Design review of a minibinder against an IRF tryptophan pentad repeat protein

The target is an IRF tryptophan pentad repeat domain-containing protein from Euteleostomi, and the sequence used here may be a single domain of it. The site spans a helical surface, nearby strand residues and the loops beside them. The binder is a 66-residue miniprotein that meets it with two helices. All structures and binding outcomes described here are computed predictions, and none comes from an assay.

Target sequence: LPPERTGGPLRLRDWLVAQIESGLYAGLRWEDPDKTLFRIPWKHAAKQGYQAQQDAALFRAWAVYKGKHLEGTDKEDPSTWKTRLRCALNKSMDFREVRERSQLDTSHPYKVYRLVGKEGRKEGRKEGREKEKKEKEKEKGQVLQ

Starting binder sequence: MSALEREFNRAFARYEYGLDALLKRGLAEGWSEDEQRELEKQFEREHGPEFVDLQRRIDEEQAAAQ

The predicted pose of the binder on its target:
Amino acid sequence: LPPERTGGPLRLRDWLVAQIESGLYAGLRWEDPDKTLFRIPWKHAAKQGYQAQQDAALFRAWAVYKGKHLEGTDKEDPSTWKTRLRCALNKSMDFREVRERSQLDTSHPYKVYRLVGKEGRKEGRKEGREKEKKEKEKEKGQVLQ
Amino acid sequence: MSALEREFNRAFARYEYGLDALLKRGLAEGWSEDEQRELEKQFEREHGPEFVDLQRRIDEEQAAAQ
């Protein structure tokens, strides 16, 4: 049973946008007014002041949402949760890291990603042809602007 | 920021992009998600103690400055 609405599970793109918009995850926010770039905190568990309840919360939420972490049953494993989201972001045609904006060598590290093909901007180009096929399999709701 | 803190941050950046490179290689070679996870865990086991040691040294430096 998905933890979200009963209308079916969201694709990563739509799920992550909902998490950004929720305001529940400190540091997870839009970088730009057009909502095409977002930053995602990326702290290491060894860093002083790391608190898994906050710093791994987004990663845990994705694992729970996908059914990969059963609360109360599965071992808490923040590094595995982070790996899963890292993989999901890198496999998806909807995301591309903007490495020149990412700041990993700082006290509060974060990565910056771009939402590729956000509605109204990139839908009609050649890359949209193959992407439309894949997006149909993922989630048609990604087109909200 | 102290020299140790800068060292930690640079090592972290290298570590994170090393994991990204491993992931890209795995995707190109068709590794399963489970294979990817296991290799990343191996990478973490090999390189993780460095961060624990650096953080310990940073904590000691900060305590001595108090």
């Amino acid at each position: 049973l998905p933890p979200e609405r009963t209308g079916g599970p969201l694709r990563l793109r739509d799920w992550l946008v909902a998490q950004i918009e929720s305001g529940l995850y400190a540091g997870l926010r839009w970088e730009d007014p057009d909502k095409t770039l977002f930053r995602i905190p990326w702290k290491h568990a060894a860093k002083q002041g790391y608190q898994a309840q906050q710093d791994a919360a987004l990663f845990r939420a994705w694992a729970v949402y996908k059914g990969k972490h059963l609360e109360g049953t599965d071992k808490e494993d923040p590094s595995t949760w982070k790996t899963r989201l890292r993989c999901a972001l890198n496999k998806s045609m909807d995301f591309r890291e903007v490495r020149e904006r990412s700041q990993l060598d700082t006290s509060h590290p974060y990565k910056v990603y771009r939402l590729v093909g956000k509605e109204g901007r990139k839908e009609g180009r050649k890359e949209g042809r193959e992407k439309e096929k894949k997006e149909k399999e993922k989630e048609k709701g990604q087109v909200l602007q | 920021m102290s020299a140790l803190e800068r060292e930690f941050n640079r090592a972290f950046a290298r570590y994170e992009y090393g994991l990204d490179a491993l992931l890209k290689r795995g995707l190109a070679e068709g590794w399963s998600e489970d294979e990817q996870r296991e290799l990343e865990k191996q990478f973490e086991r090999e390189h993780g103690p460095e961060f624990v040691d650096l953080q310990r040294r940073i904590d000691e430096e900060q305590a001595a400055a108090q």

Each trial makes one substitution in the reference, the best design up to that point, and is compared with it. The starting binder is the first reference.

Trial 1 changes binder Asp20 to Gln in helix 1, and predicted binding stays about level. Asp20 forms salt bridges with target Arg86 and Lys111 but lies near the like charge of Glu97. Gln instead hydrogen bonds to Glu97 and Lys111. Binder Glu16 also switches from target Lys82 to Lys111, and binder Glu40 pairs with Arg86, so the gains and losses may cancel. Asp20 stays.

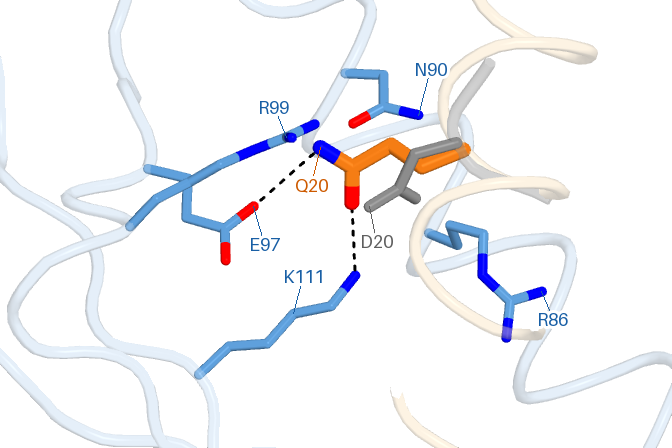
Binder Asp20 to Gln, with the old side chain in gray, the new one in orange, and target residues including Arg86, Glu97 and Lys111 in blue. The close-ups each come from a single predicted structure, whose polar contacts are dashed; the text counts only contacts that most of the models share.

In trial 2, with binder Asn9 changed to Tyr in helix 1, the target is expected to find an essentially unchanged partner. Both side chains hydrogen bond to target Lys47 and rest against Asp105 and Thr106. The ring adds packing with Lys47 and Ser107, while binder Ala13 loses contact with Asp105. The extra bulk brings no net benefit, and Asn9 is kept.

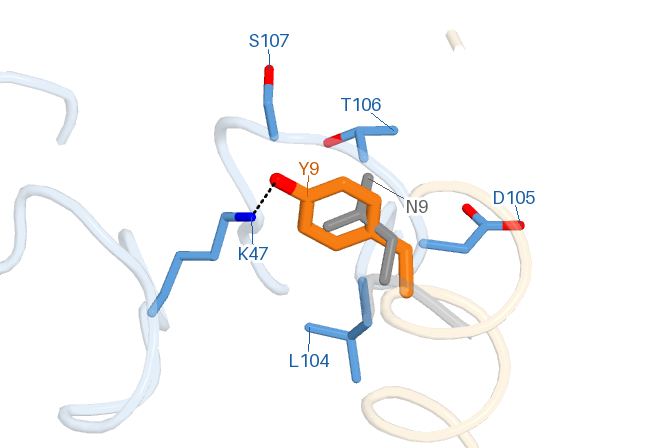
Binder Asn9 to Tyr beside target Lys47, Asp105, Thr106 and Ser107.

Trial 3 takes binder Gln55 to Asn in helix 2, and modelled binding drops sharply. Gln55 lies along target Ala46, Lys47 and Gln48 and hydrogen bonds to the Gln48 backbone. The variant cannot be placed reliably on the target. Asn has the same amide on a shorter side chain, which suggests that reach matters at this loop. The reference stands.

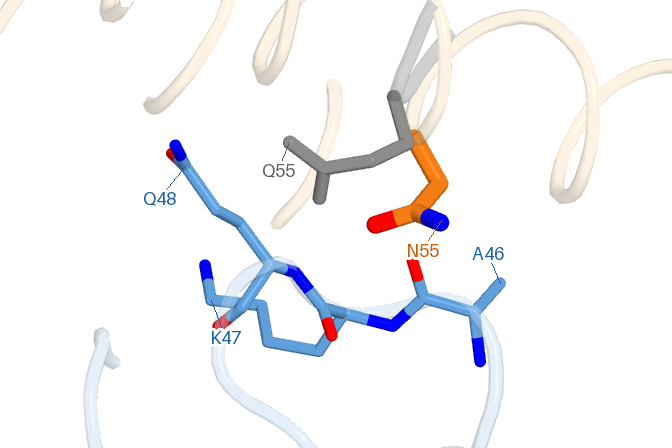
Binder Gln55 to Asn, overlaid on the reference pose, with target Ala46, Lys47 and Gln48.

Given binder Leu23 to Lys in helix 1, the trial 4 variant is expected to fall far short of the reference. Leu23 sits against target Arg86 and Cys87, whereas the Lys variant yields no trustworthy binding geometry. A likely cause is the exchange of a nonpolar contact for a positive charge beside an arginine. Leu23 remains.

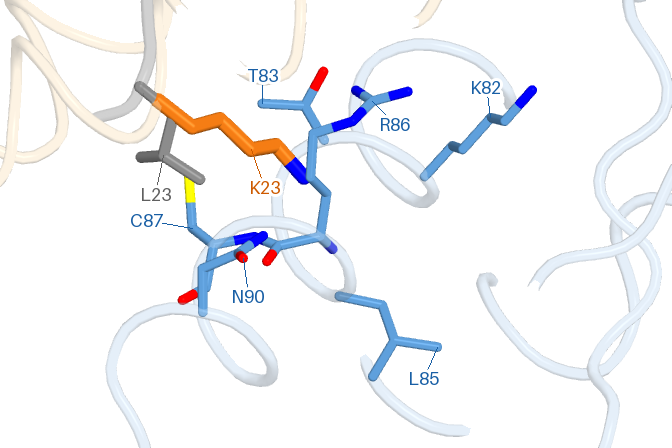
Binder Leu23 to Lys, superimposed on the reference pose, near target Thr83, Arg86, Cys87 and Asn90.

Trial 5, binder Arg37 to Ala in helix 2, has no clear predicted effect. Arg37 hydrogen bonds to target Thr80 but sits close to the positive Arg84. Ala gives up both the bond and the repulsion and only grazes Thr83, while binder Ala13 loses contact with target Asp105. The trade appears even, and the substitution is not adopted.

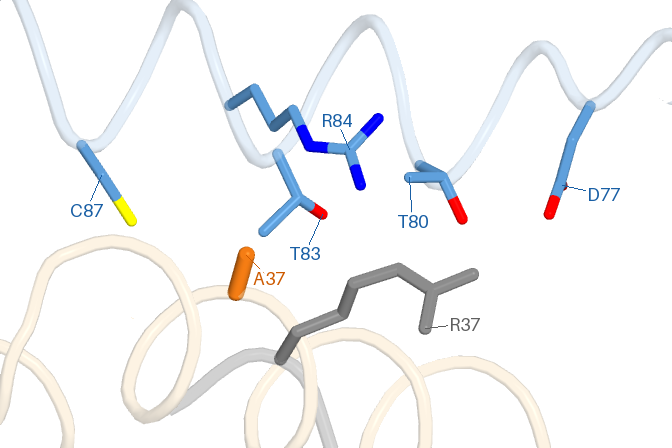
Binder Arg37 to Ala facing target Thr80, Thr83 and Arg84.

Trial 6 changes binder Phe12 to Glu in helix 1, and predicted binding goes up. Phe12 contacts target Trp42, His44, Leu104 and Pro109. Of that packing Glu keeps only His44, but it adds a hydrogen bond to the His44 backbone and a salt bridge with Lys47. These polar interactions seem to suit the loop better than broad aromatic contact does. The Glu12 variant becomes the reference.

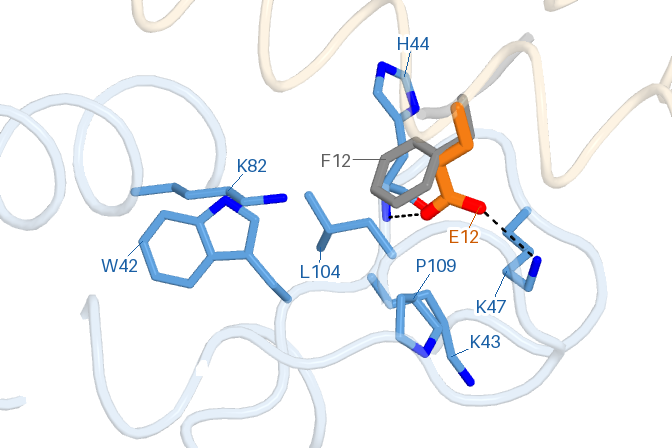
Binder Phe12 to Glu among target Trp42, His44, Lys47, Leu104 and Pro109.

When trial 7 changes binder Glu33 to Tyr in helix 2, the target is predicted to hold the binder about as tightly as before. Glu33 forms a salt bridge with target Arg84, whereas Tyr lies against Arg84 and Cys87. Packing apparently makes up for the lost charge pair without improving on it. Glu33 is retained.

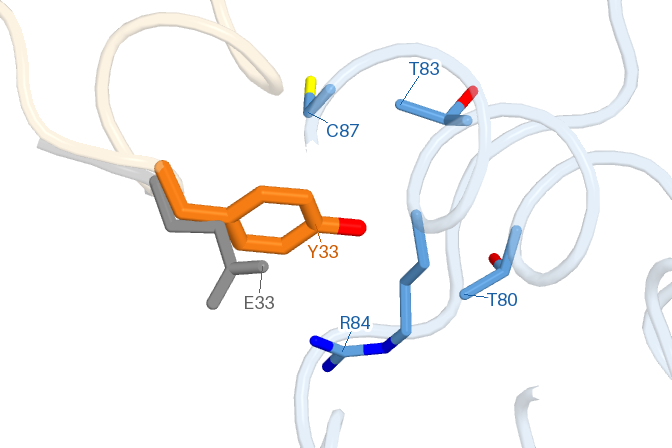
Binder Glu33 to Tyr near target Arg84 and Cys87, with the earlier binder overlaid on the new pose.

Trial 8 takes binder Glu40 to Ala in helix 2, and modelled binding moves upward. Glu40 touches and hydrogen bonds to target Thr83, which Ala scarcely reaches. Elsewhere, binder Gln36 gains packing against target Cys87, and binder Arg37 against target Arg84. The smaller side chain may let this stretch of helix settle more snugly, outweighing the lost bond. Ala40 joins Glu12 in the reference.

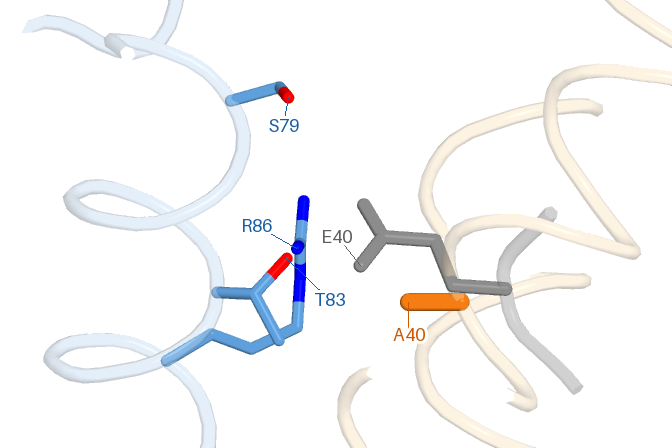
Binder Glu40 to Ala opposite target Ser79, Thr83 and Arg86.

Given binder Glu16 to Asp in helix 1, the trial 9 variant is expected to roughly equal the reference. Asp preserves the hydrogen bond to target Trp42, the salt bridges with Arg86 and Lys111, and the contact with Leu104. Packing against Trp42 and Lys111 is lost, as is the bridge from binder Asp20 to target Arg99. The shorter acid seems able to do the essential work, but the reference keeps Glu16.

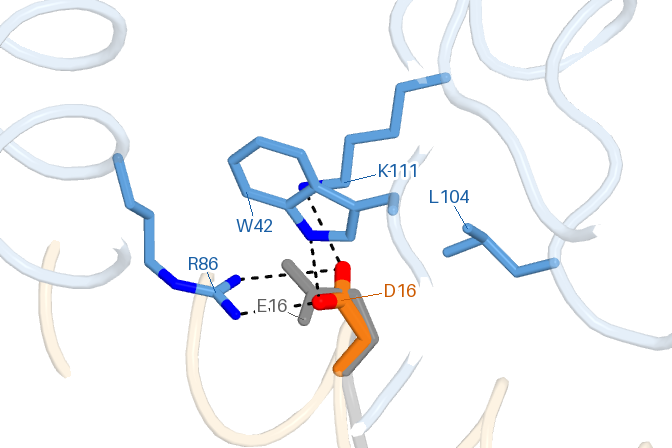
Binder Glu16 to Asp with target Trp42, Arg86, Leu104 and Lys111.

Trial 10, binder Asp20 to Trp, is predicted to be strongly unfavorable. In this reference Asp20 hydrogen bonds to target Asn90 and pairs with Arg99 and Lys111. Trp merely leans against Arg99. Binder Leu23 regains contact with target Arg86 and Cys87, while binder Gln36 loses Cys87. Since Gln is tolerated here, the cost probably comes from bulk and lost polar bonding more than from lost charge. Trp is set aside.

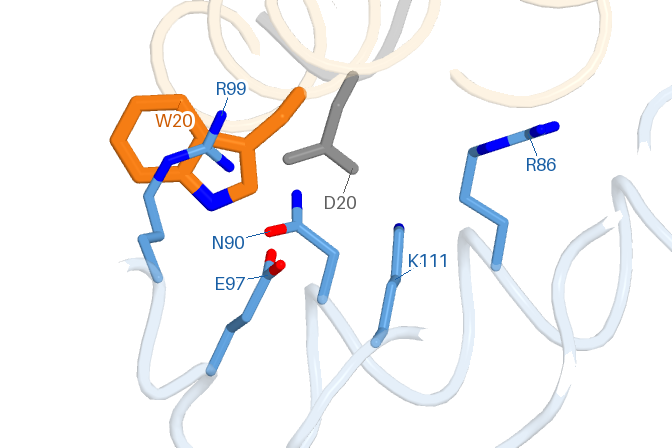
Binder Asp20 to Trp near target Asn90, Glu97, Arg99 and Lys111.

Trial 11 changes binder Glu12 to Arg, and predicted binding falls steeply. Glu12 engages the backbone of target His44 and the charge of Lys47, while the Arg variant has no dependable modelled position. Arg cannot accept a hydrogen bond as a carboxylate does and would probably repel Lys47. That fits the order at this position, with the acid ahead of neutral Phe and the base well behind the acid. Glu12 stays.

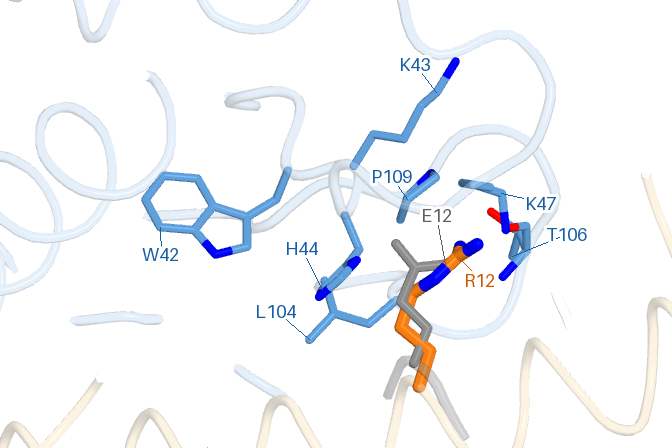
Binder Glu12 to Arg, placed on the reference pose, beside target Trp42, His44 and Lys47.

In trial 12, with binder Phe51 changed to Leu in helix 2, the target is expected to find a tighter partner. Both residues pack against target His44, so the local contact does not explain the gain. Farther off, binder Glu16 trades target Lys111 for Lys82, and binder Asp20 gains packing with Arg86 while losing its bond to Asn90. The smaller side chain may allow a better overall seating. Leu51 is carried forward with Glu12 and Ala40.

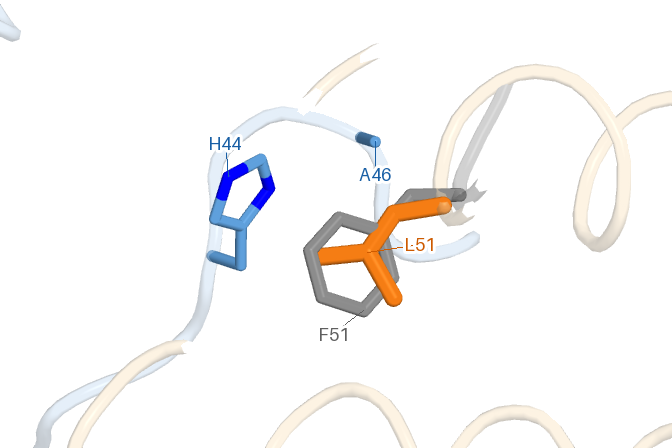
Binder Phe51 to Leu next to target His44 and Ala46.

Trial 13 repeats binder Asp20 to Gln in the updated reference, and modelled binding moves neither up nor down to any clear degree. Salt bridges with target Arg86 and Lys111 again give way to hydrogen bonds with Glu97 and Lys111, and binder Glu16 again shifts from Lys82 to Lys111. Relief of the repulsion from Glu97 may help offset the lost charge pairs. Asp20 is kept.

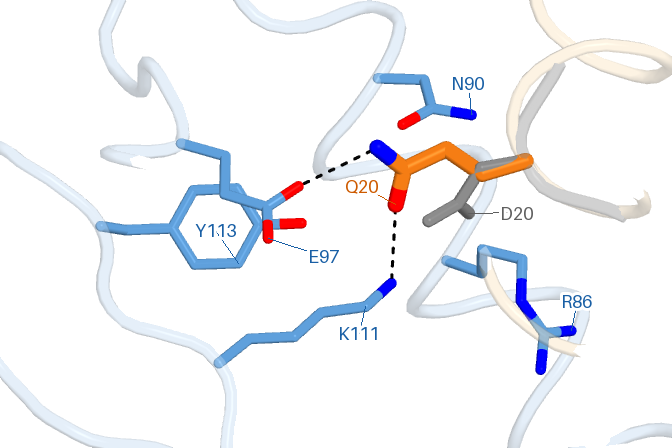
Binder Asp20 to Gln among target Arg86, Asn90, Glu97 and Lys111.

Given binder Val52 to Thr in helix 2, the trial 14 variant is expected to bind about as well as the reference. Either side chain only brushes target Ala46. The two are similar in shape, and the added hydroxyl finds no partner on the target. Val52 remains.

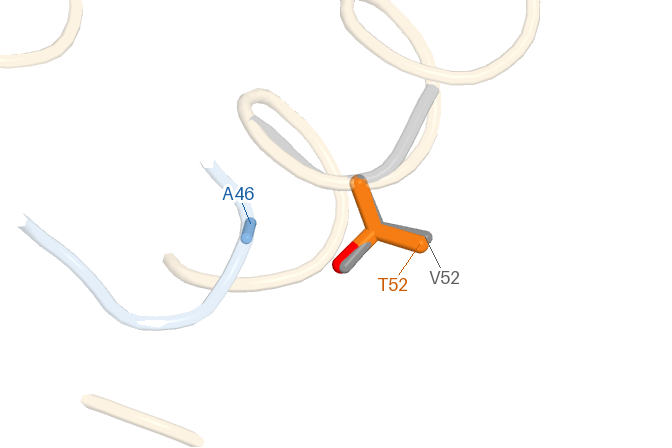
Binder Val52 to Thr near target Ala46.

Trial 15, binder Gln62 to His near the end of helix 2, is predicted to be about neutral. Gln62 hydrogen bonds to target Gln48, with which His makes only glancing contact. This peripheral bond seems to contribute little, and the reference is unchanged.

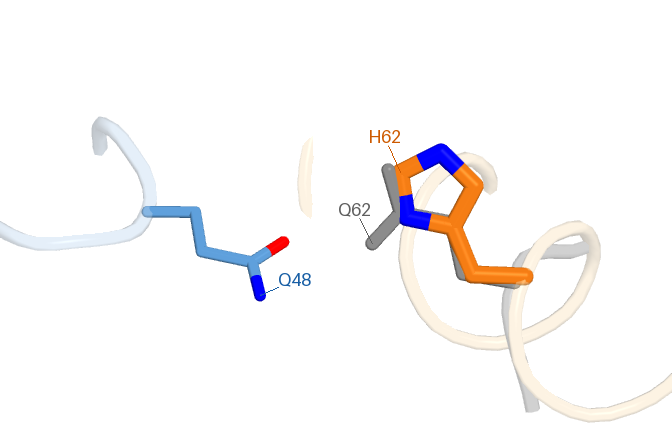
Binder Gln62 to His beside target Gln48, with the earlier binder superimposed on the new pose.

Trial 16 changes binder Leu51 to Trp, and predicted binding goes down by a wide margin. Leu contacts target His44, and Trp contacts Ala46 as well, so lost contact is not the explanation. With Leu ahead of Phe and far ahead of Trp, a reasonable inference is that large rings hinder the fit against this loop. Leu51 is retained.

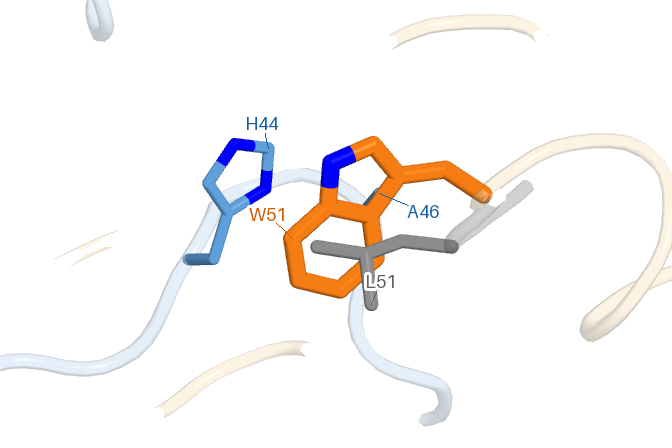
Binder Leu51 to Trp with target His44 and Ala46.

When trial 17 changes binder Glu16 to Gln, the target is expected to find a much looser partner. Glu16 packs against and hydrogen bonds to target Trp42 and forms salt bridges with Lys82 and Arg86. No reliable complex emerges for the variant. Gln keeps the length and removes the charge, whereas the tolerated Asp does the reverse, so the negative charge is probably what matters. Glu16 stays.

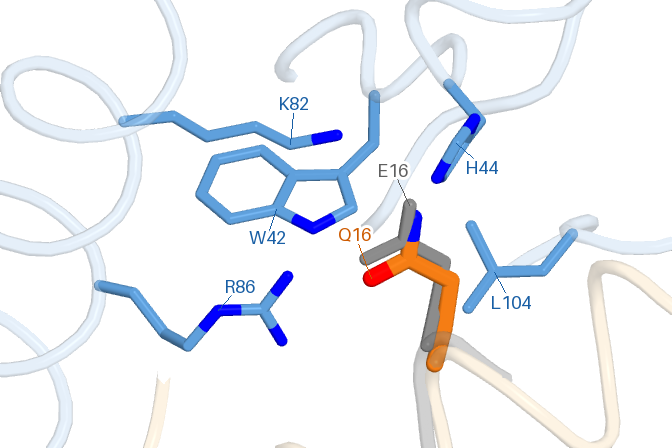
Binder Glu16 to Gln, overlaid on the reference pose, with target Trp42, Lys82 and Arg86.

The best design of the series combines Phe12 to Glu, Glu40 to Ala and Phe51 to Leu. Its predicted binding is far better than that of the starting binder, and its interface is modelled with confidence.

Final binder sequence: MSALEREFNRAEARYEYGLDALLKRGLAEGWSEDEQRELAKQFEREHGPELVDLQRRIDEEQAAAQ

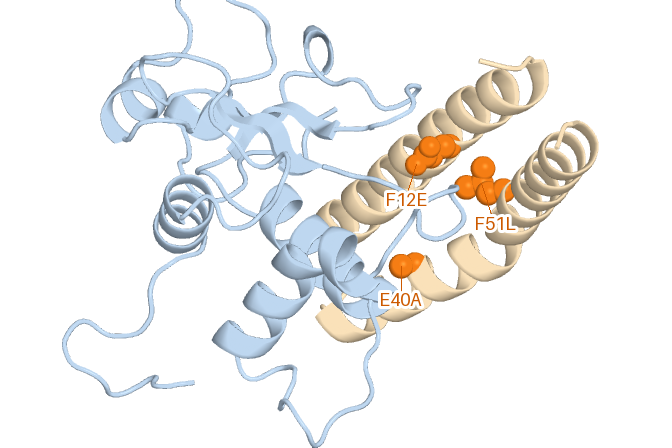
The whole final complex, with the target in pale blue, the binder in pale orange and the side chains that differ from the start as orange spheres.

The predictions favor a binder whose first helix presents acids to the target's basic residues. Binder position 12 does best with Glu, which reaches target Lys47 and the His44 backbone. Position 16 calls for a carboxylate, either Glu or Asp, beside target Trp42 and Arg86. Position 20 accepts Asp or Gln, which points to a polar side chain of modest size. On helix 2, the predictions favor a small residue such as Ala at position 40 opposite target Thr83, a medium aliphatic one such as Leu at 51 against His44, and the full reach of Gln at 55 toward the Gln48 backbone.

Binder positions 9, 33, 37, 52 and 62 each tolerate the one substitution tried, without predicted gain. The changes to avoid, by these predictions, are a positive charge at 12 or 23, a neutral amide at 16, Trp at 20 or 51, and a shortened amide at 55.